Substitutions in a minibinder against a LytTR family regulator

The target was a two-component transcriptional regulator of the LytTR family from Cytophagales.

Target sequence: MIKCVAIDDEKKALEVISLYIGRIDQLELVATFIDPIKASSFLQTTPVDLLFLDINMQGLNGFELLETLTQKPKVIFTSAYSEYAVNSYQVDALDYLVKPIEFTRFLKAVNKLKSEISIPKEVSADNVDEIISIKSGTAIHRVKLNDIWFVEADGNYCKYVTKSEVILVLGTLKETMSKLDDTFMQVHRSFVVAIRHIEKVEVHQLHIHGKTIPISSSYRKVVLNELS

Starting binder sequence: GKLTKEEKEKIKELLKKYGFEVADEEDNWIEFVKNGLYIDVEALDDEENPEGYKFLIFIWSKKEDNPLLKMFYAYTIEEVLEKVKKYIEENR

The predicted pose of the binder on its target:
Amino acid sequence: MIKCVAIDDEKKALEVISLYIGRIDQLELVATFIDPIKASSFLQTTPVDLLFLDINMQGLNGFELLETLTQKPKVIFTSAYSEYAVNSYQVDALDYLVKPIEFTRFLKAVNKLKSEISIPKEVSADNVDEIISIKSGTAIHRVKLNDIWFVEADGNYCKYVTKSEVILVLGTLKETMSKLDDTFMQVHRSFVVAIRHIEKVEVHQLHIHGKTIPISSSYRKVVLNELS
Amino acid sequence: GKLTKEEKEKIKELLKKYGFEVADEEDNWIEFVKNGLYIDVEALDDEENPEGYKFLIFIWSKKEDNPLLKMFYAYTIEEVLEKVKKYIEENR
């Protein structure tokens, strides 16, 4: 459990941050503060792991508050302004969030702390960066799933056409399909395509990065249903 | 739609003359190969074919940057043979 405190002189801002913390199982909101002086007093006696800290507060701004602390937690600043330079005084913040804060941006900021601690995250497996190992002869190619455009059957081999290279792999298209996920679709007896890379679909052909691939009639109904 | 036995034999006879071999076939299609060049002939269903064509031909290659080289429609088997023959002779 990552213990958090949120400090903001706007009650509505604290409500948003509290809601977002509640959506993340590994975070525990210990306290919220509107008054930065009371927050400083609390933080002197209560160690926390993560601080959500508004910069523009009356009385004691967020940078000044941070200077009062003898033990400094990891900090995510919040601000109403779009800042291209937060400050030049070497404040070591994890991230900077611009109000109104969107949940996806909040989650990205929190994940920067988690990268130091390997914390499993329960998320649908959206595999943009998933890497598979493809054995070709004596070599093993480490290839991002997202970089594979299509696979073509070639006798006893499959040709993986990727963003950066073409890889020949011993095996059948059926075996290849078992190594790929449901973001790949067979469109012809000799072709499996990455759905995310399809740019245009016509009656009996489709387009991927300037290449044209036939859609055989046995697959046409399934292809059109999947892409409509 | 299905390719009749007679239609398949006509296609096989033509393409064997040009050195193609049958790569695979089913009731509704037949595929030929020569040196990485593929010719697929498919019988079309009426529902997938608003123009009333009976046959679809793909010419595609494993050796080209763009796999699909040419696509033809045809109403008769004689038209299939003519278009395939013309393509082969023009692209020797």

All structures and binding effects described here were computed, and none was measured.

Trial 1. Binder M71, on strand 5, rested against target H204. M to L at position 71 was evaluated for its effect on binding, and the prediction was favorable. Leucine touched both H204 and Q205, while binder F58 gained contact with target S216. Its branched shape probably fitted this patch better, and the substitution was carried forward.

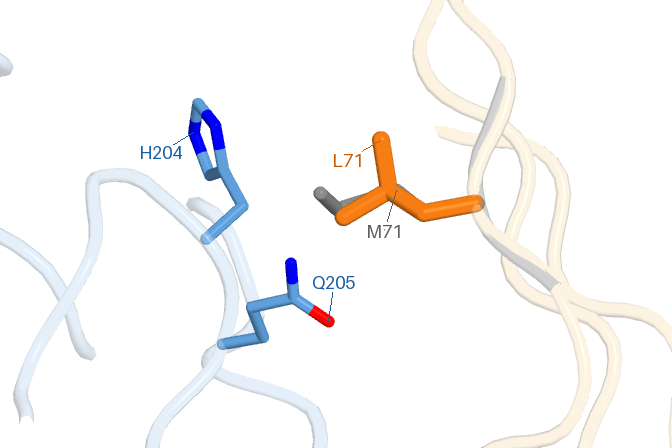
M to L at position 71 beside target H204 and Q205, with the old binder overlaid on the new pose, the old side chain gray, the new one orange and target residues blue. The close-ups each come from a single predicted structure, whose polar contacts are dashed; the text goes by what most predictions agree on, which may be fewer bonds.

Trial 2. W to E at position 29 replaced a strand 2 ring that lay against target R189. In the best design so far, it seemed strongly unfavorable to predicted binding. No reliable binding arrangement emerged. Although glutamate can pair with arginine, the flat aromatic face was probably more useful here.

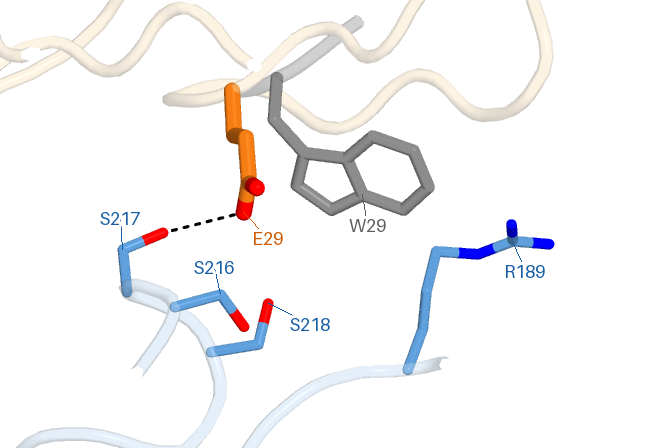
W to E at position 29, with target R189 and S216 to S218.

Trial 3. Binder loop residue D65 held target K211 through a salt bridge and a backbone hydrogen bond. With D to Y at position 65, binding was expected to decrease. The backbone bond survived but the salt bridge vanished, suggesting that the negative charge mattered.

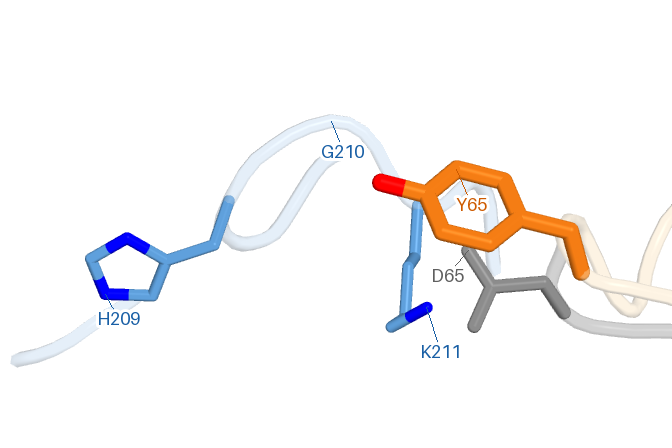
D to Y at position 65, near target H209, G210 and K211.

Trial 4. L to P at position 56 altered a strand 4 residue touching target H204. The predicted consequence for complex formation was essentially no difference, so leucine stayed. Proline still touched H204, whose hydrogen bond passed from binder Y73 to Y53. Binder F58 lost target S216 while binder E42 settled against target S217, so gains and losses may have canceled.

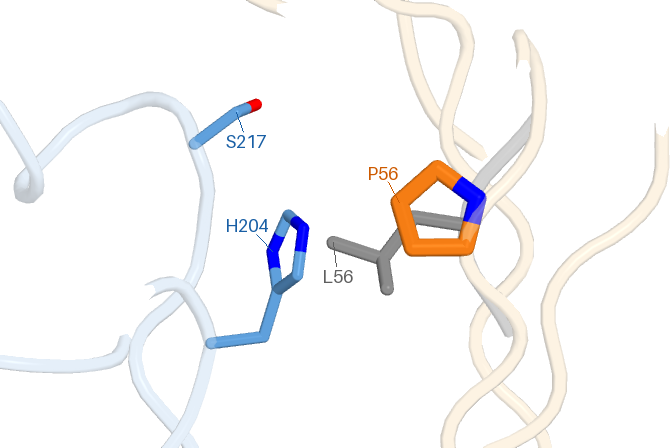
L to P at position 56, with target H204 and S217.

Trial 5. Binder F58, on strand 4, lay against target H204, P214, I215 and S216. F to P at position 58 was assessed, and the prediction was strongly unfavorable. The binder could not be placed with confidence. Proline removed the ring and a backbone hydrogen bond donor, probably disrupting both the packing and the strand.

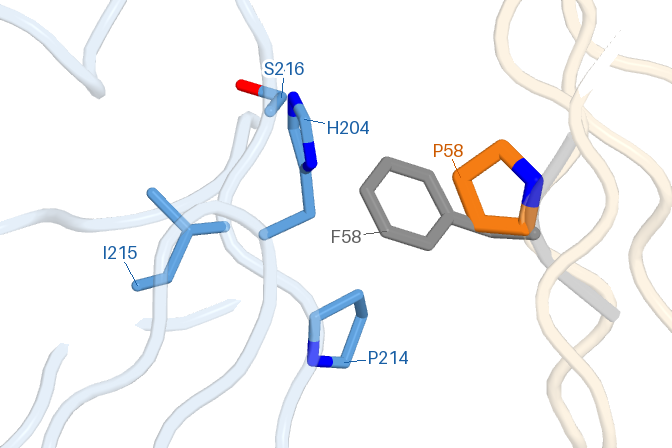
F to P at position 58, with target H204 and P214 to S216.

Trial 6. P to L at position 67 changed a loop residue nestled against target F150 and F191. In the model, this seemed very damaging to binding. No convincing complex formed. Leucine is also hydrophobic, so proline's compact shape or its restraint of the loop was probably important.

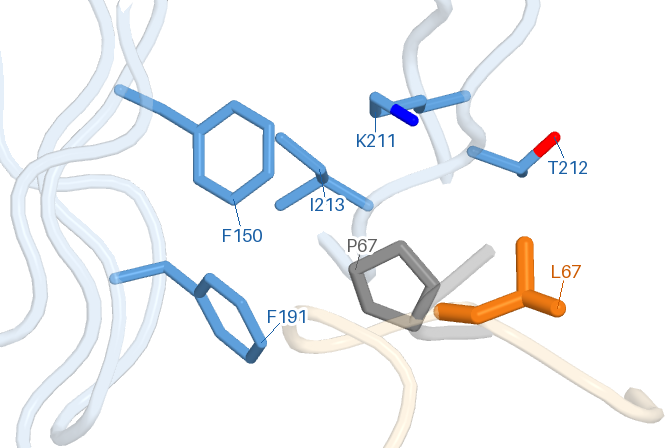
P to L at position 67, overlaid on the earlier pose near target F150 and F191.

Trial 7. F to Y at position 58 added a hydroxyl to the ring contacting target H204, P214, I215 and S216. Binding was expected to fall sharply relative to the best design so far. The binder's placement became uncertain, perhaps because the site had neither room nor a hydrogen bond partner for the hydroxyl.

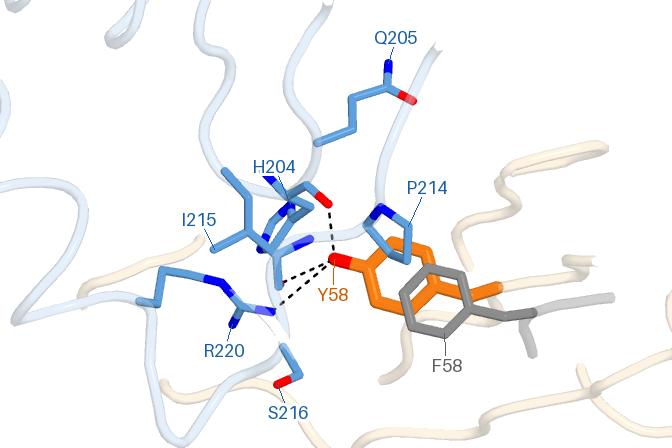
F to Y at position 58, near target H204, P214, I215 and S216.

Trial 8. L to V at position 71 shortened the side chain touching target H204 and Q205. The computed consequence for binding was a loss. Valine only grazed Q205 and no longer reached H204, suggesting that hydrophobic character needed sufficient length to be useful.

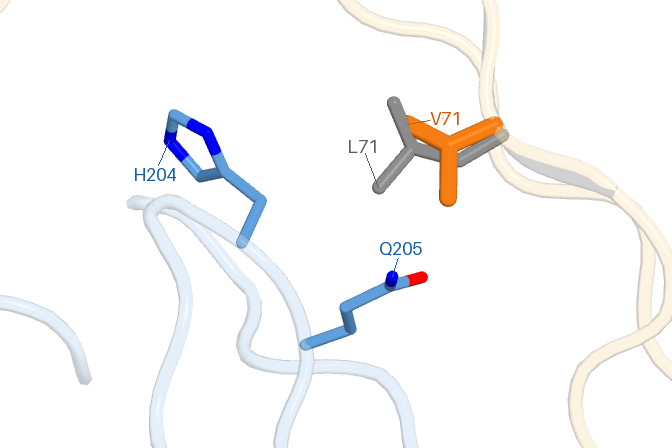
L to V at position 71, with target H204 and Q205.

Trial 9. Binder D40, on strand 3, made a hydrogen bond to target H188 and a salt bridge with target R189. D to E at position 40 was evaluated, and the predicted effect was unfavorable. Both interactions persisted, and binder P67 gained contact with target I213, so the contacts did not explain the decline.

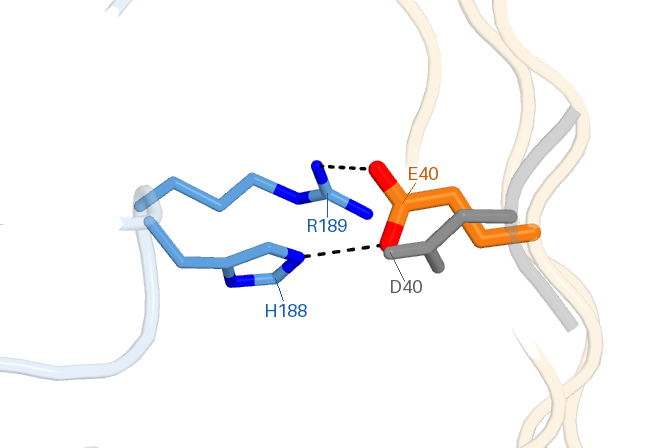
D to E at position 40, with target H188 and R189.

Trial 10. E to A at position 48 trimmed a loop residue that leaned on target R220. It seemed inconsequential for predicted binding and was not kept. Alanine hardly reached R220, while binder Y73 added packing against target H204. The R220 contact was probably minor, or its loss was offset.

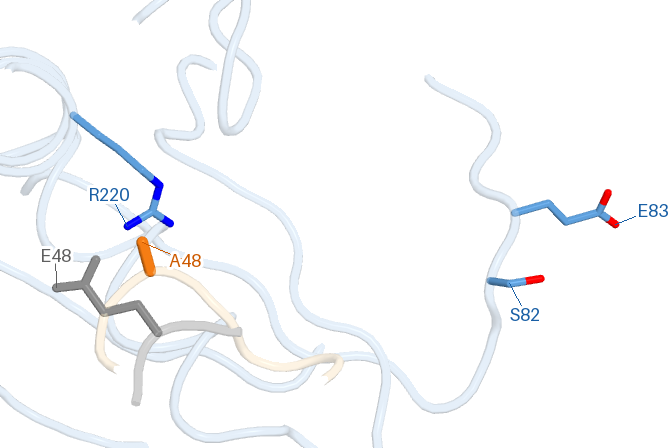
E to A at position 48, with target S82, E83 and R220.

Trial 11. L to N at position 71 put a polar amide where leucine met target H204 and Q205. Binding was expected to drop steeply. Asparagine formed a hydrogen bond to Q205 and binder Y73 packed against H204, but these apparently could not replace leucine's nonpolar contacts.

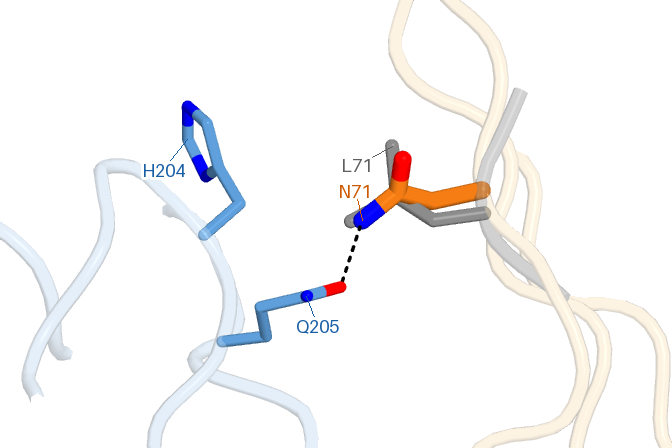
L to N at position 71, with target H204 and Q205.

Trial 12. L to F at position 56 enlarged a side chain resting on target H204. The predicted consequence for complex formation was a large loss. No dependable pose was found. Since the smaller proline had been tolerated, crowding by the ring was a likely cause.

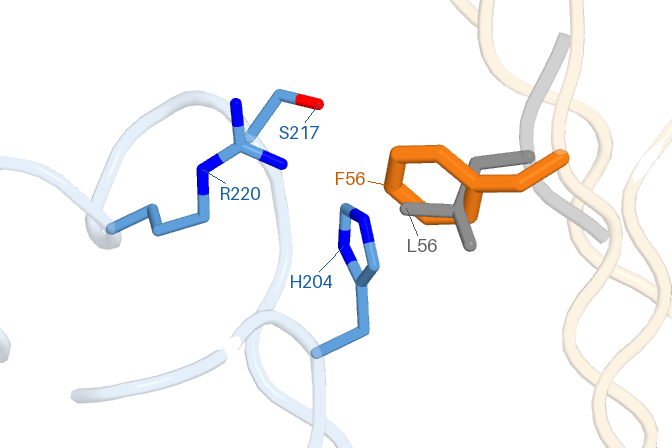
L to F at position 56, with target H204, S217 and R220.

Trial 13. Binder loop residue E51 had no lasting contact with the target. E to K at position 51 was assessed, and the prediction was neutral, so glutamate stayed. Lysine found no steady partner either, which probably explained why reversing the charge mattered so little.

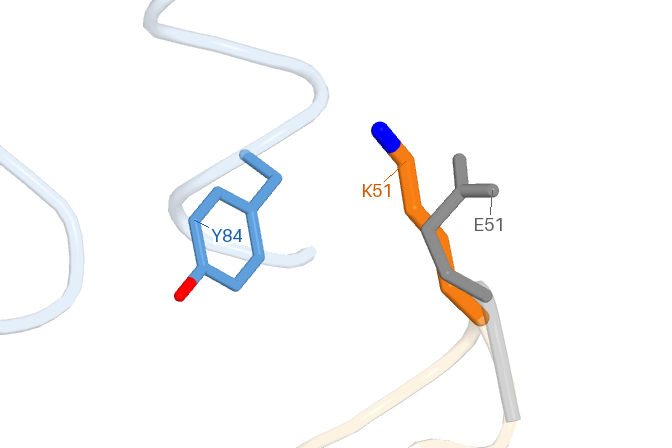
E to K at position 51, with target Y84.

Trial 14. W to R at position 60 replaced a strand 4 ring covering target H188, S190 and F191. In the best design so far, it seemed favorable to predicted binding and was carried forward. Arginine kept only the H188 packing and sat near the like charge of target R189. Binder E42 gained a hydrogen bond to target S216 and binder P67 reached target I213, while binder K62 lost its backbone bond to target K159. These mixed changes did not clearly explain the gain.

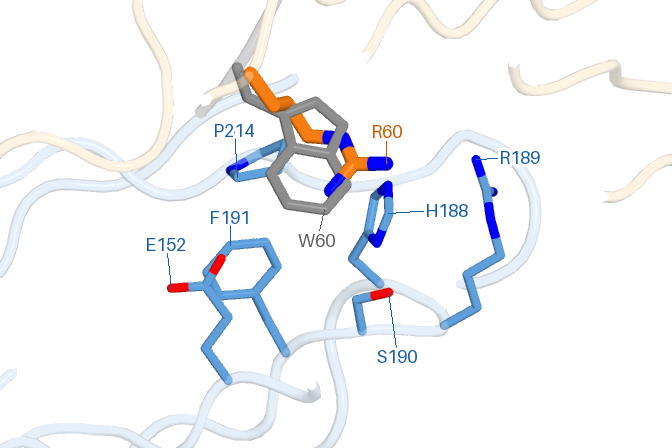
W to R at position 60, near target H188 to F191.

Trial 15. P to E at position 67 introduced a charge where proline touched target F150, F191 and I213. Binding was expected to decrease greatly, and the complex could not be modeled reliably. As with leucine, losing proline's shape was a plausible cause, perhaps compounded by placing a carboxylate against hydrophobic residues.

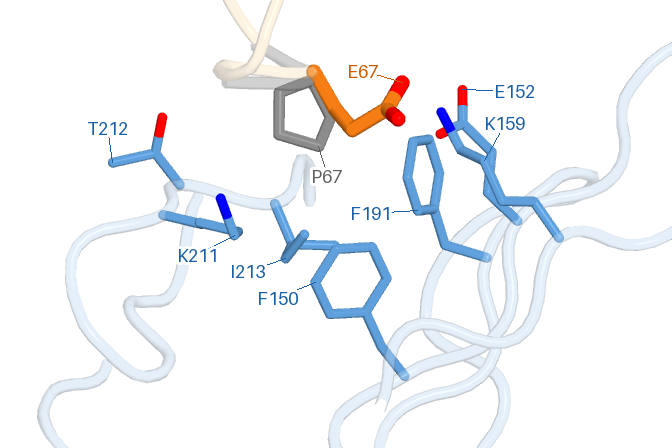
P to E at position 67, overlaid on the earlier pose near target F150, F191 and I213.

Trial 16. W to Y at position 29 exchanged the ring lying on target R189 for a smaller one. The computed consequence for binding was no real difference, and tryptophan stayed. Tyrosine kept the packing and added a hydrogen bond to R189. However, binder N28 lost its hydrogen bond to target S218, and binder E31 stopped packing against R189. Either aromatic face apparently suited this arginine.

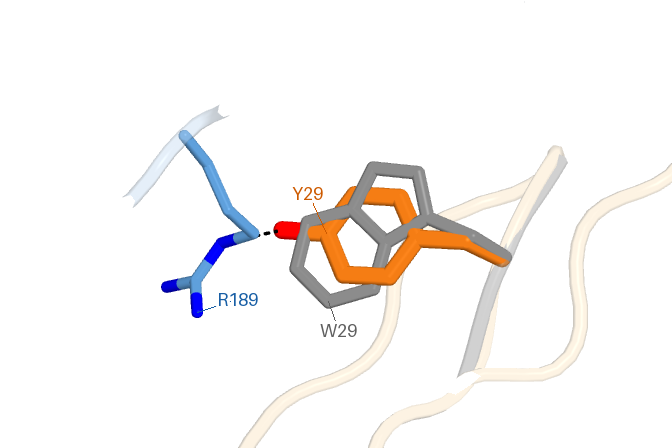
W to Y at position 29 beside target R189, with the old binder overlaid on the new pose.

Trial 17. Binder loop residue K62 by now touched only target D154. K to F at position 62 was evaluated, and the prediction was favorable, so it was kept. Phenylalanine spread across target E152, A153, D154, K159 and L168, and the backbone bond to K159 returned. Binder Y38 gained packing and a hydrogen bond with D154, and binder R60 reached target F191, although binder E42 lost its bond to target S216. The ring probably helped by covering the nonpolar parts of this otherwise charged patch.

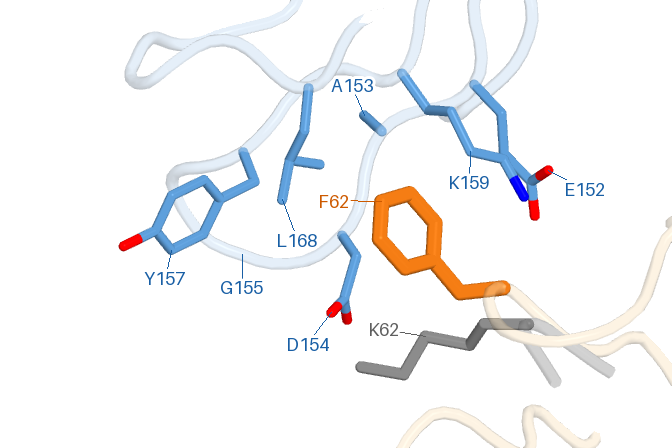
K to F at position 62, near target E152 to D154, K159 and L168.

The best design overall combined M to L at position 71, W to R at position 60 and K to F at position 62. It was predicted to bind far better than the start, with a confidently modeled interface.

Final binder sequence: GKLTKEEKEKIKELLKKYGFEVADEEDNWIEFVKNGLYIDVEALDDEENPEGYKFLIFIRSFKEDNPLLKLFYAYTIEEVLEKVKKYIEENR

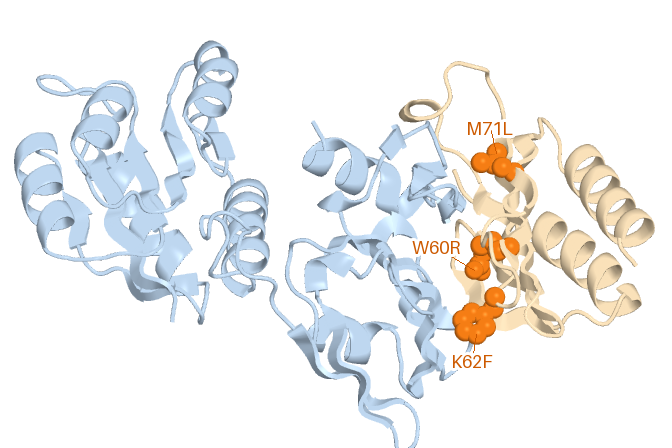
The final complex, with the target pale blue, the binder pale orange and the substituted side chains as orange spheres.

For this target, the predictions favored closely fitted nonpolar side chains: binder F58 against target H204 and P214 to S216, binder P67 against target F150, F191 and I213, and binder L71 against target H204 and Q205. They also preferred phenylalanine over lysine at binder position 62, by target A153 and L168, and arginine over tryptophan at position 60, by target H188.

Around that core, they favored an aromatic residue at binder position 29 for target R189, aspartate at 40 for target H188, and aspartate at 65 for target K211. Binder E31, E42, N66 and L68 also made polar contacts but were never varied, while positions 48 and 51 tolerated the changes tried.

The predictions argued against replacing binder P67, putting proline or tyrosine at 58, adding a bulky ring at 56, using a shorter or polar residue at 71, placing glutamate at 29 or 40, and giving up the charge at 65.